Scientist: The target is an RES domain-containing protein from Pseudomonadota: MEVRNTQQRLEVAAIHRWSVAQVRLGLLEESPNWDADSPWHNSRFRDPASGQAWVVYVADHAWSGEVRLLDGRAPG

The starting nanobody is: QVQLVESGGGSAQPGGSLRLSCAVSGSISGIYSLGWFRQAPGKQRELVARILAASGSPNYADSVKGRFTISRDNGWNTVYLQSNSLKPEDSAVYYCNVNTFDYSRGYADIYWGQGTQVTVSS

This is the structural model for those sequences.
């Protein structure tokens, strides 16, 4: 099982909560406000074991949020 | 219901070996990674080793590289930690860990075993 692209609210929330828990365990790296130009709160997560990275755009009452897989590039 | 049961802990002399096993039972879907953490008295729990399910790639703490080897069976029923060249600083409770995503239910979980004690005499 791998992290996948999603815009479904429950999946976004679950992946976000899980990613934060993994950071607390020292298993993932987090870059807060990775997309500084976005109007949405966001964080980039990276698993150093695979090099896979994803950004989570946090849902609000009007939007389900998004998880987007990255090609490993930093913004800007 | 998911259960993780560790075994294979015990006492060893410095330079000795132990093989830890973690039996994974119950209905698990969406395994992301399987692995081992450890916690010594007065210290925070730390990663020892893990395998990413998709690639099979292992990941090790620097303190155990070259001495410990993580592996698993093809059915993901058991995760092993072959712990060689043991040192007194390896003494800790070792915990099995499984991390999952369940996209069909919109949630993810982190599972822990009960722990197994490893004691390396000083």
């Amino acid at each position: 099982m791998e992290v996948r692209n999603t815009q479904q609210r429950l999946e976004v929330a679950a992946i976000h909560r899980w990613s934060v828990a993994q950071v607390r365990l020292g298993l993932l790296e987090e870059s807060p406000n990775w997309d500084a130009d976005s109007p949405w709160h966001n964080s980039r997560f990276r698993d150093p074991a695979s090099g896979q990275a994803w950004v989570v755009y946090v849902a609000d009452h009007a939007w389900s949020g998004e998880v987007r897989l990255l090609d490993g590039r930093a913004p800007g | 219901q998911v259960q993780l049961v560790e075994s294979g802990g015990g006492s060893a002399q410095p330079g000795g070996s132990l093989r830890l096993s973690c039996a994974v039972s119950g209905s698990i879907s969406g395994i992301y990674s399987l692995g081992w953490f450890r916690q010594a008295p007065g210290k925070q729990r730390e990663l020892v080793a893990r395998i990413l399910a998709a690639s099979g790639s292992p990941n090790y703490a620097d303190s155990v590289k070259g001495r410990f080897t993580i592996s698993r069976d093809n059915g993901w029923n058991t995760v092993y930690l072959q712990s060689n060249s043991l040192k007194p600083e390896d003494s800790a409770v070792y915990y099995c860990n499984v991390n999952t995503f369940d996209y069909s239910r919109g949630y993810a979980d982190i599972y822990w075993g009960q722990g197994t004690q490893v004691t390396v005499s000083s």

Colleague: All structures and outcomes here are computed rather than measured, with binding judged from how predicted interfaces score.

Scientist: Numbering the nanobody sequentially, how does Y32N+R50A+A108F+D109Q fare in the first round?

Colleague: It ranks far worse than the starting design, and no reliable pose emerges. In the parent, Tyr32 in CDR1 and Arg50 in CDR2 both engage the target's Asp47, while Ala108 in CDR3 rests against the target's Trp18. Its CDR3 neighbour Asp109 has no consistent contact. Losing both partners of Asp47 could be costly, but four simultaneous mutations leave the cause open.

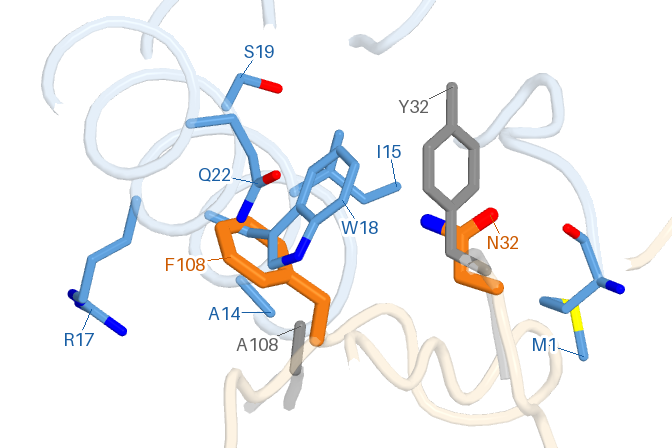
A108F and Y32N, overlaid on the parent's pose near the target's Ala14, Trp18 and Gln22, with old side chains gray, new ones orange and target residues blue. In every panel, a dashed line is a polar contact in that particular model; a bond that most other predictions lack is treated as absent in the text.

Scientist: What about Y32F alone?

Colleague: That is a large predicted loss. Tyr32 lies against the target's Trp18 and hydrogen-bonds to its Asp47. Phenylalanine keeps the ring but lacks the hydroxyl, and the variant cannot be placed with confidence. I infer that the hydroxyl helps anchor the nanobody.

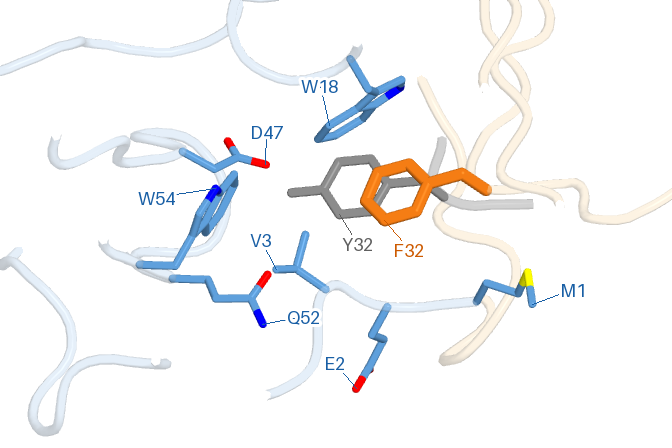
Y32F beside the target's Trp18, Asp47 and Trp54.

Scientist: And R50I in CDR2?

Colleague: The modelled interface deteriorates sharply, leaving no dependable pose. Arg50 forms a salt bridge with the target's Asp47, hydrogen-bonds to the backbone of its Leu27 and leans on that leucine too. Isoleucine offers a hydrophobic surface, but neither the charge nor the side-chain donors that this spot seems to need.

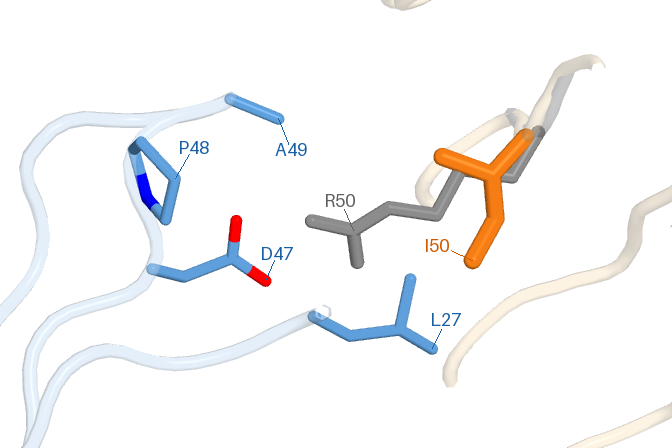
R50I overlaid on the parent's pose, with the target's Leu27, Asp47 and Ala49.

Scientist: In the same loop, what does L52Y do?

Colleague: It is predicted to be strongly deleterious. Leu52 nestles against the target's Asp47, Ala49 and Ser50, where a strand runs into a loop. A tyrosine ring may be too bulky there, although the variant's pose is too uncertain to show that.

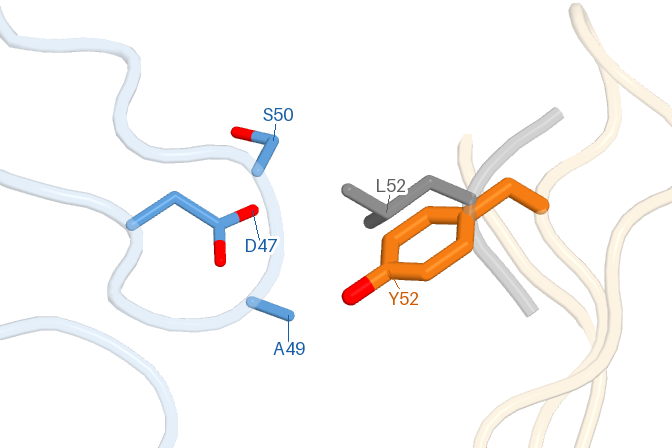
L52Y next to the target's Asp47, Ala49 and Ser50.

Scientist: How does L52E compare with the parent?

Colleague: It ranks far worse, again without a trustworthy pose. Glutamate would replace leucine's hydrophobic contact with a negative charge beside the target's Asp47, so repulsion is plausible. Together, the two substitutions suggest a preference for a moderately sized, nonpolar side chain.

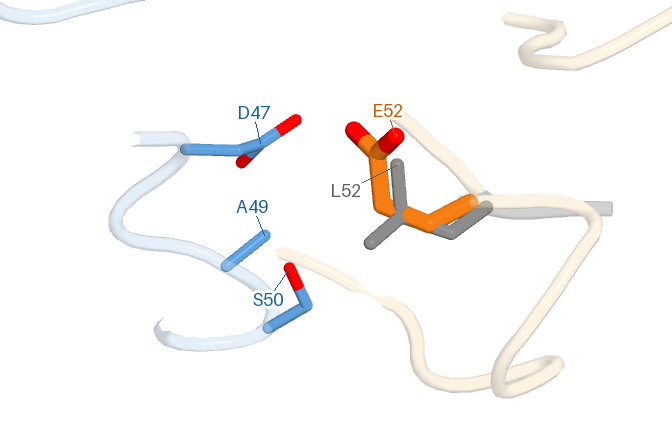
L52E overlaid on the parent's pose, near the target's Asp47, Ala49 and Ser50.

Scientist: What happens with I110H in CDR3?

Colleague: The modelled interaction gets much weaker. Ile110 joins the framework's Phe37 and Trp112 around Leu25, on a target helix. Histidine is flatter and more polar, probably a poor match for that hydrophobic cluster, and the complex no longer settles into a clear arrangement. The starting design remains the parent.

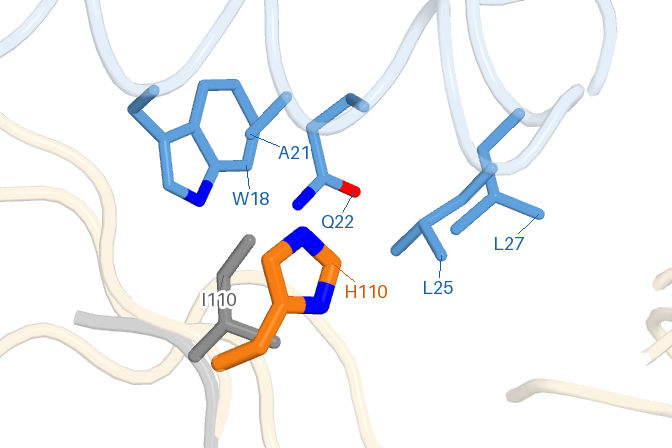
I110H overlaid on the parent's pose, with the target's Ala21, Gln22 and Leu25.

Scientist: Also in CDR3, what comes of F101L?

Colleague: A predicted gain, making this the new parent. Phe101 touches the target's Met1, Ile15 and Trp18; leucine gives up Ile15 and picks up Glu2 and Val3. The nanobody's Thr100 and Asp109 gain backbone hydrogen bonds to Trp18, and its Ala108 reaches the target's Ala14, though Leu52 loses touch with Asp47. The smaller side chain may let CDR3 settle differently against the helix.

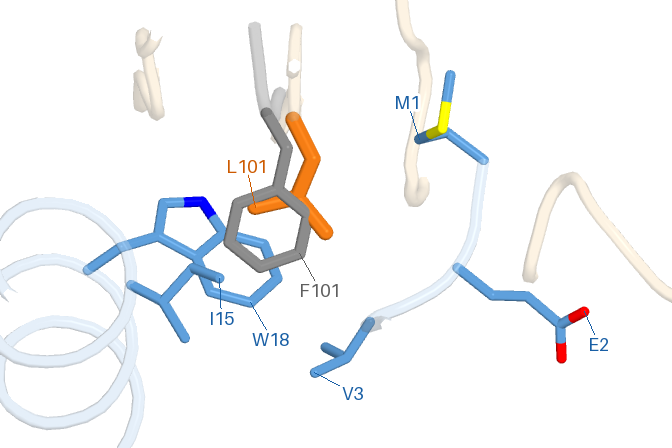
F101L among the target's Met1, Glu2, Val3, Ile15 and Trp18.

Scientist: With Leu101 in place, how does Y32F do?

Colleague: It ranks worse, so Tyr32 stays. This time there is a pose to inspect: phenylalanine retains the target's Trp18 and touches its Glu2, but the hydrogen bond to Asp47 is gone. That supports a role for the hydroxyl.

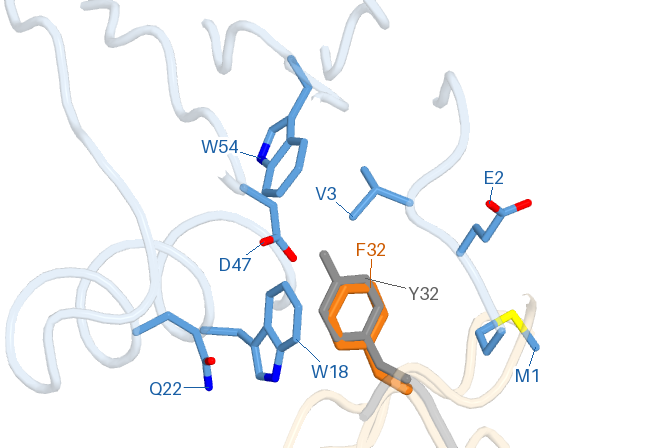
Y32F with the target's Glu2, Trp18 and Asp47.

Scientist: And next door in CDR1, I31F?

Colleague: The modelled interface improves, and Phe31 is carried forward. Either residue makes the same backbone-to-backbone hydrogen bond with the target's Met1, and the ring adds no contact. The nanobody's Thr100 even loses its bond to Trp18, so the contacts don't explain this gain.

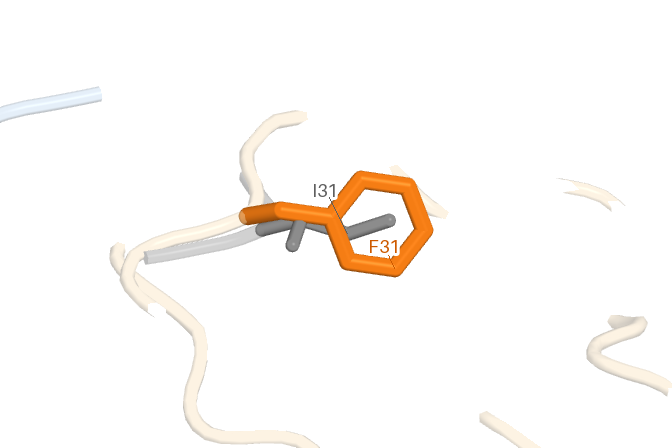
I31F, with no target residue close enough to be drawn.

Scientist: What does this parent make of Y32V?

Colleague: A large predicted loss. Valine touches the target's Glu2 and Trp18 but cannot hydrogen-bond to Asp47, and the pose shifts. The nanobody's Leu101 and Tyr103 gain helix contacts, while Phe31 loses its bond to Met1 and Leu52 leaves the target's Ala49 and Ser50. Tyrosine's reach and hydroxyl probably help hold the nanobody in register.

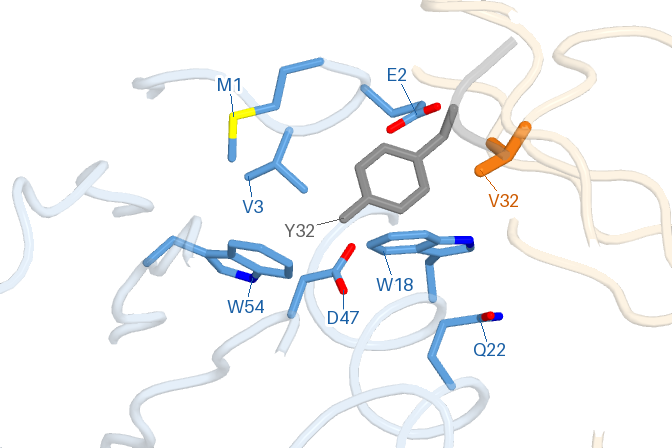
Y32V near the target's Glu2, Trp18 and Asp47.

Scientist: Suppose position 101 reverts, with L101F?

Colleague: The modelled interaction becomes much weaker, and Leu101 is kept. Phenylalanine touches the same target residues as leucine: Met1, Glu2, Val3 and Trp18. The nanobody's Tyr103 gains contact with Glu11, but its Asp109 loses the backbone hydrogen bond to Trp18. The ring may fit this version of CDR3 less well, though such modest changes hardly account for the size of the drop.

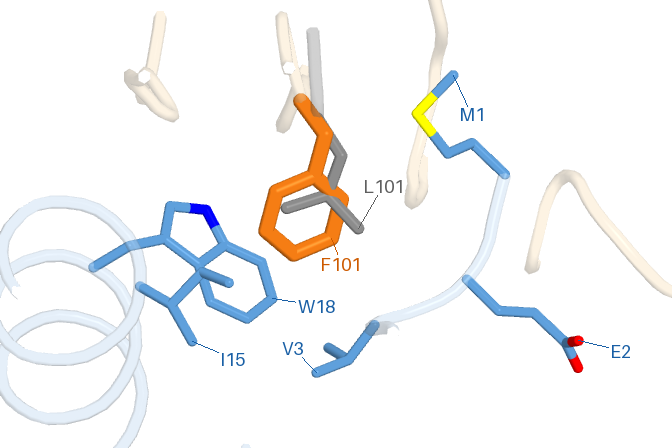
L101F beside the target's Met1, Val3, Ile15 and Trp18.

Scientist: What about the combination L34I+L101F+G106L+A108G?

Colleague: It ranks better and becomes the parent. In CDR3, Gly106 only grazes the target's Leu10, Glu11 and Ala14, whereas leucine sits firmly against that stretch of helix. Residue 101 trades the target's Glu2 and Val3 for Ala14 and Ile15, keeping Met1 and Trp18. Residue 108, previously against Ala14 and Trp18, now just brushes Trp18. Position 34 in CDR1 has no stable contact either way.

Elsewhere, the nanobody's Tyr32 gains Met1 and Leu52 regains Asp47. Its Asn99 leaves Trp18 and swaps a hydrogen bond to the target's Gln22 for packing, while Tyr103 loses its bond to Glu2's backbone. Removing the methyl at 108 might make room for the ring at 101, but this round cannot credit any single mutation.

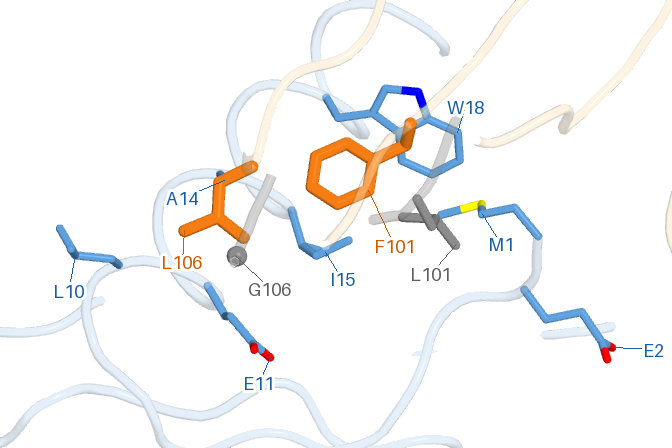
L101F and G106L with the target's Leu10, Glu11, Ala14, Ile15 and Trp18.

Scientist: How does F31I fare on that background?

Colleague: It is predicted to be neutral, and the parent keeps Phe31. The backbone hydrogen bond to the target's Met1 survives, as expected for a contact that doesn't use the side chain, although Leu106 slips off the target's Ala14. Phenylalanine's earlier advantage apparently depends on context.

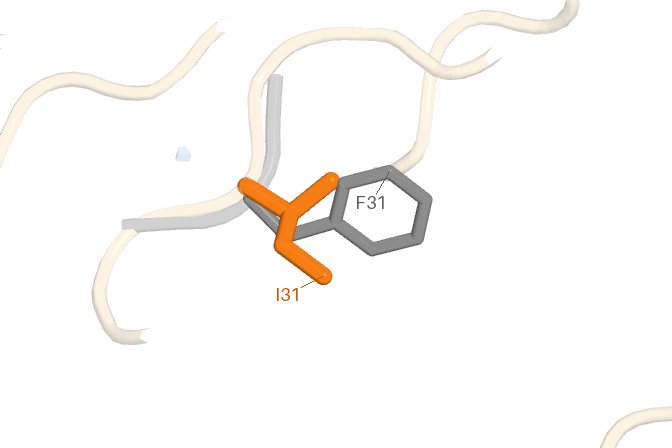
F31I, with no target residue near enough to appear.

Scientist: And I110Y?

Colleague: The modelled interface deteriorates badly. Tyrosine keeps isoleucine's contact with the target's Leu25 and adds Ala21. However, the nanobody's Trp112 loses Leu25, Asn99 loses Gln22 and Leu106 loses Ala14. The larger ring may disturb its neighbours' packing along the helix. As with histidine, a polar ring seems a poor substitute for a compact aliphatic group.

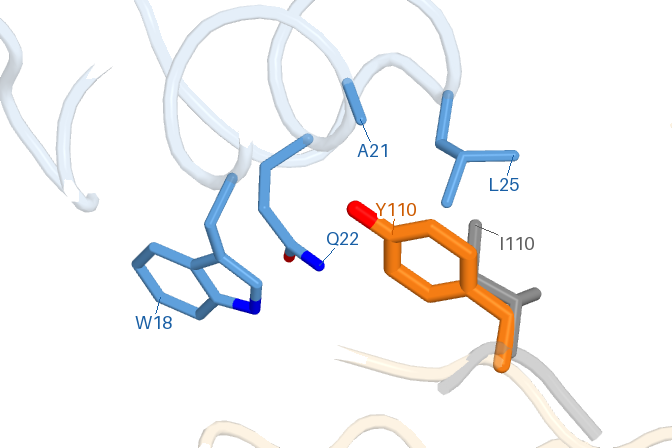
I110Y against the target's Trp18, Ala21, Gln22 and Leu25.

Scientist: What does L106G do by itself?

Colleague: It ranks far worse. Leucine's packing against the target's Leu10, Glu11 and Ala14 dwindles to faint contact with Leu10, Ala14 and Arg17. Tyr103 in the nanobody recovers its hydrogen bond to Glu2's backbone, without making up the difference. This isolates Leu106 as important in this parent, probably because it covers helix surface that glycine leaves exposed.

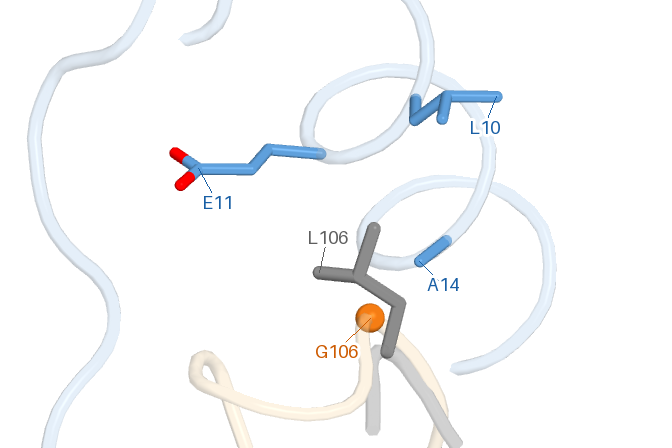
L106G beside the target's Leu10, Glu11 and Ala14.

Scientist: How about P58A in CDR2?

Colleague: It ranks about level with the parent, which stays unchanged. Proline and alanine both merely skim the target's Ala49. The nanobody's Ser57 gains contact with the target's Ser50, and Asn99 hydrogen-bonds to Gln22 again, yet neither brings a clear predicted benefit.

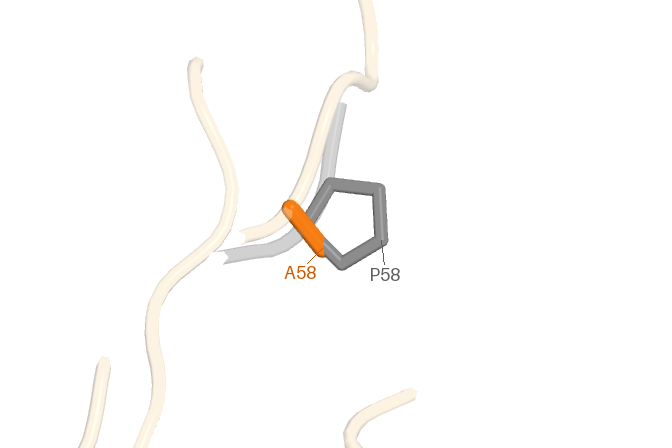
P58A, with no target residue within drawing distance.

Scientist: And F101L on the current parent?

Colleague: Here it is predicted to be strongly deleterious. Leucine keeps the target's Met1 and Trp18 and adds Val3, but abandons Ala14 and Ile15. The nanobody's Tyr32 also loses Met1 and Leu106 loses Ala14, although Tyr103 regains its bond to Glu2's backbone. Leucine is favored in the earlier backgrounds and phenylalanine in this one, so the preference likely depends on the surrounding residues, perhaps Leu106 and Gly108.

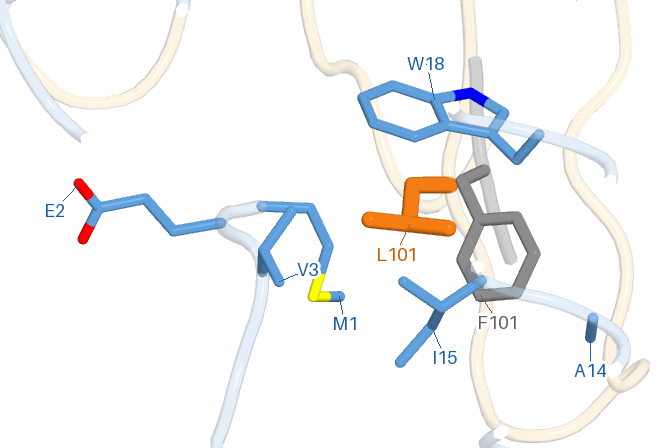
F101L among the target's Met1, Val3, Ala14, Ile15 and Trp18.

Scientist: Which design comes out best overall?

Colleague: The one from round twelve, carrying I31F+L34I+G106L+A108G relative to the start, with Phe101 restored. It ranks far better than the starting nanobody, and its interface is predicted with confidence.

Its sequence is: QVQLVESGGGSAQPGGSLRLSCAVSGSISGFYSIGWFRQAPGKQRELVARILAASGSPNYADSVKGRFTISRDNGWNTVYLQSNSLKPEDSAVYYCNVNTFDYSRLYGDIYWGQGTQVTVSS

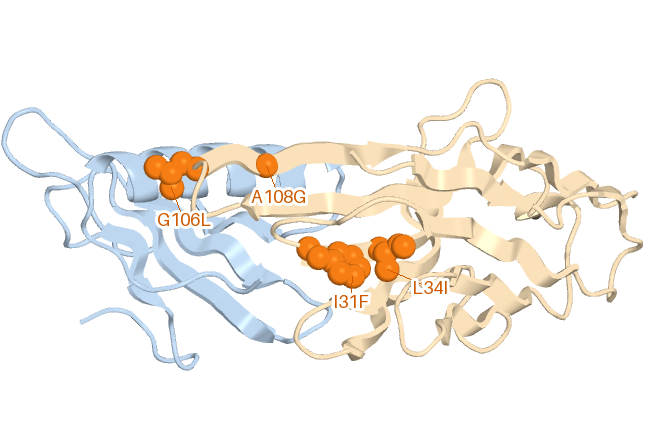
The whole final complex, with the target pale blue, the nanobody pale orange and side chains that differ from the start as orange spheres.

Scientist: So what does this target want from a binder?

Colleague: The predictions favor polar anchors at the target's Asp47, surrounded by well-fitted hydrophobic packing. On the nanobody, that means Tyr32 for its hydroxyl, Arg50 for its charge and hydrogen bonding, and a moderate nonpolar side chain such as leucine at 52.

Along the target's helix from Leu10 to Trp18, they favor Leu106 paired with Phe101, in a design that also has Ile34 and Gly108, neither tested alone. The target's Leu25 suits a compact aliphatic residue at 110. The nanobody's Tyr103 contacts the target's N-terminal segment and helix, and its framework Phe37, Leu47 and Trp112 cover the target's Leu25 and Leu27, though none of these is varied. Positions 31 and 58 tolerate the swaps tried in the best design.

The predictions argue against removing either partner of Asp47, placing an acid or a bulky ring at 52, putting polar rings at 110, or stripping the side chain from 106. They also favor choosing position 101 together with its neighbours, since the same mutation can be a predicted gain in one parent and a large loss in another.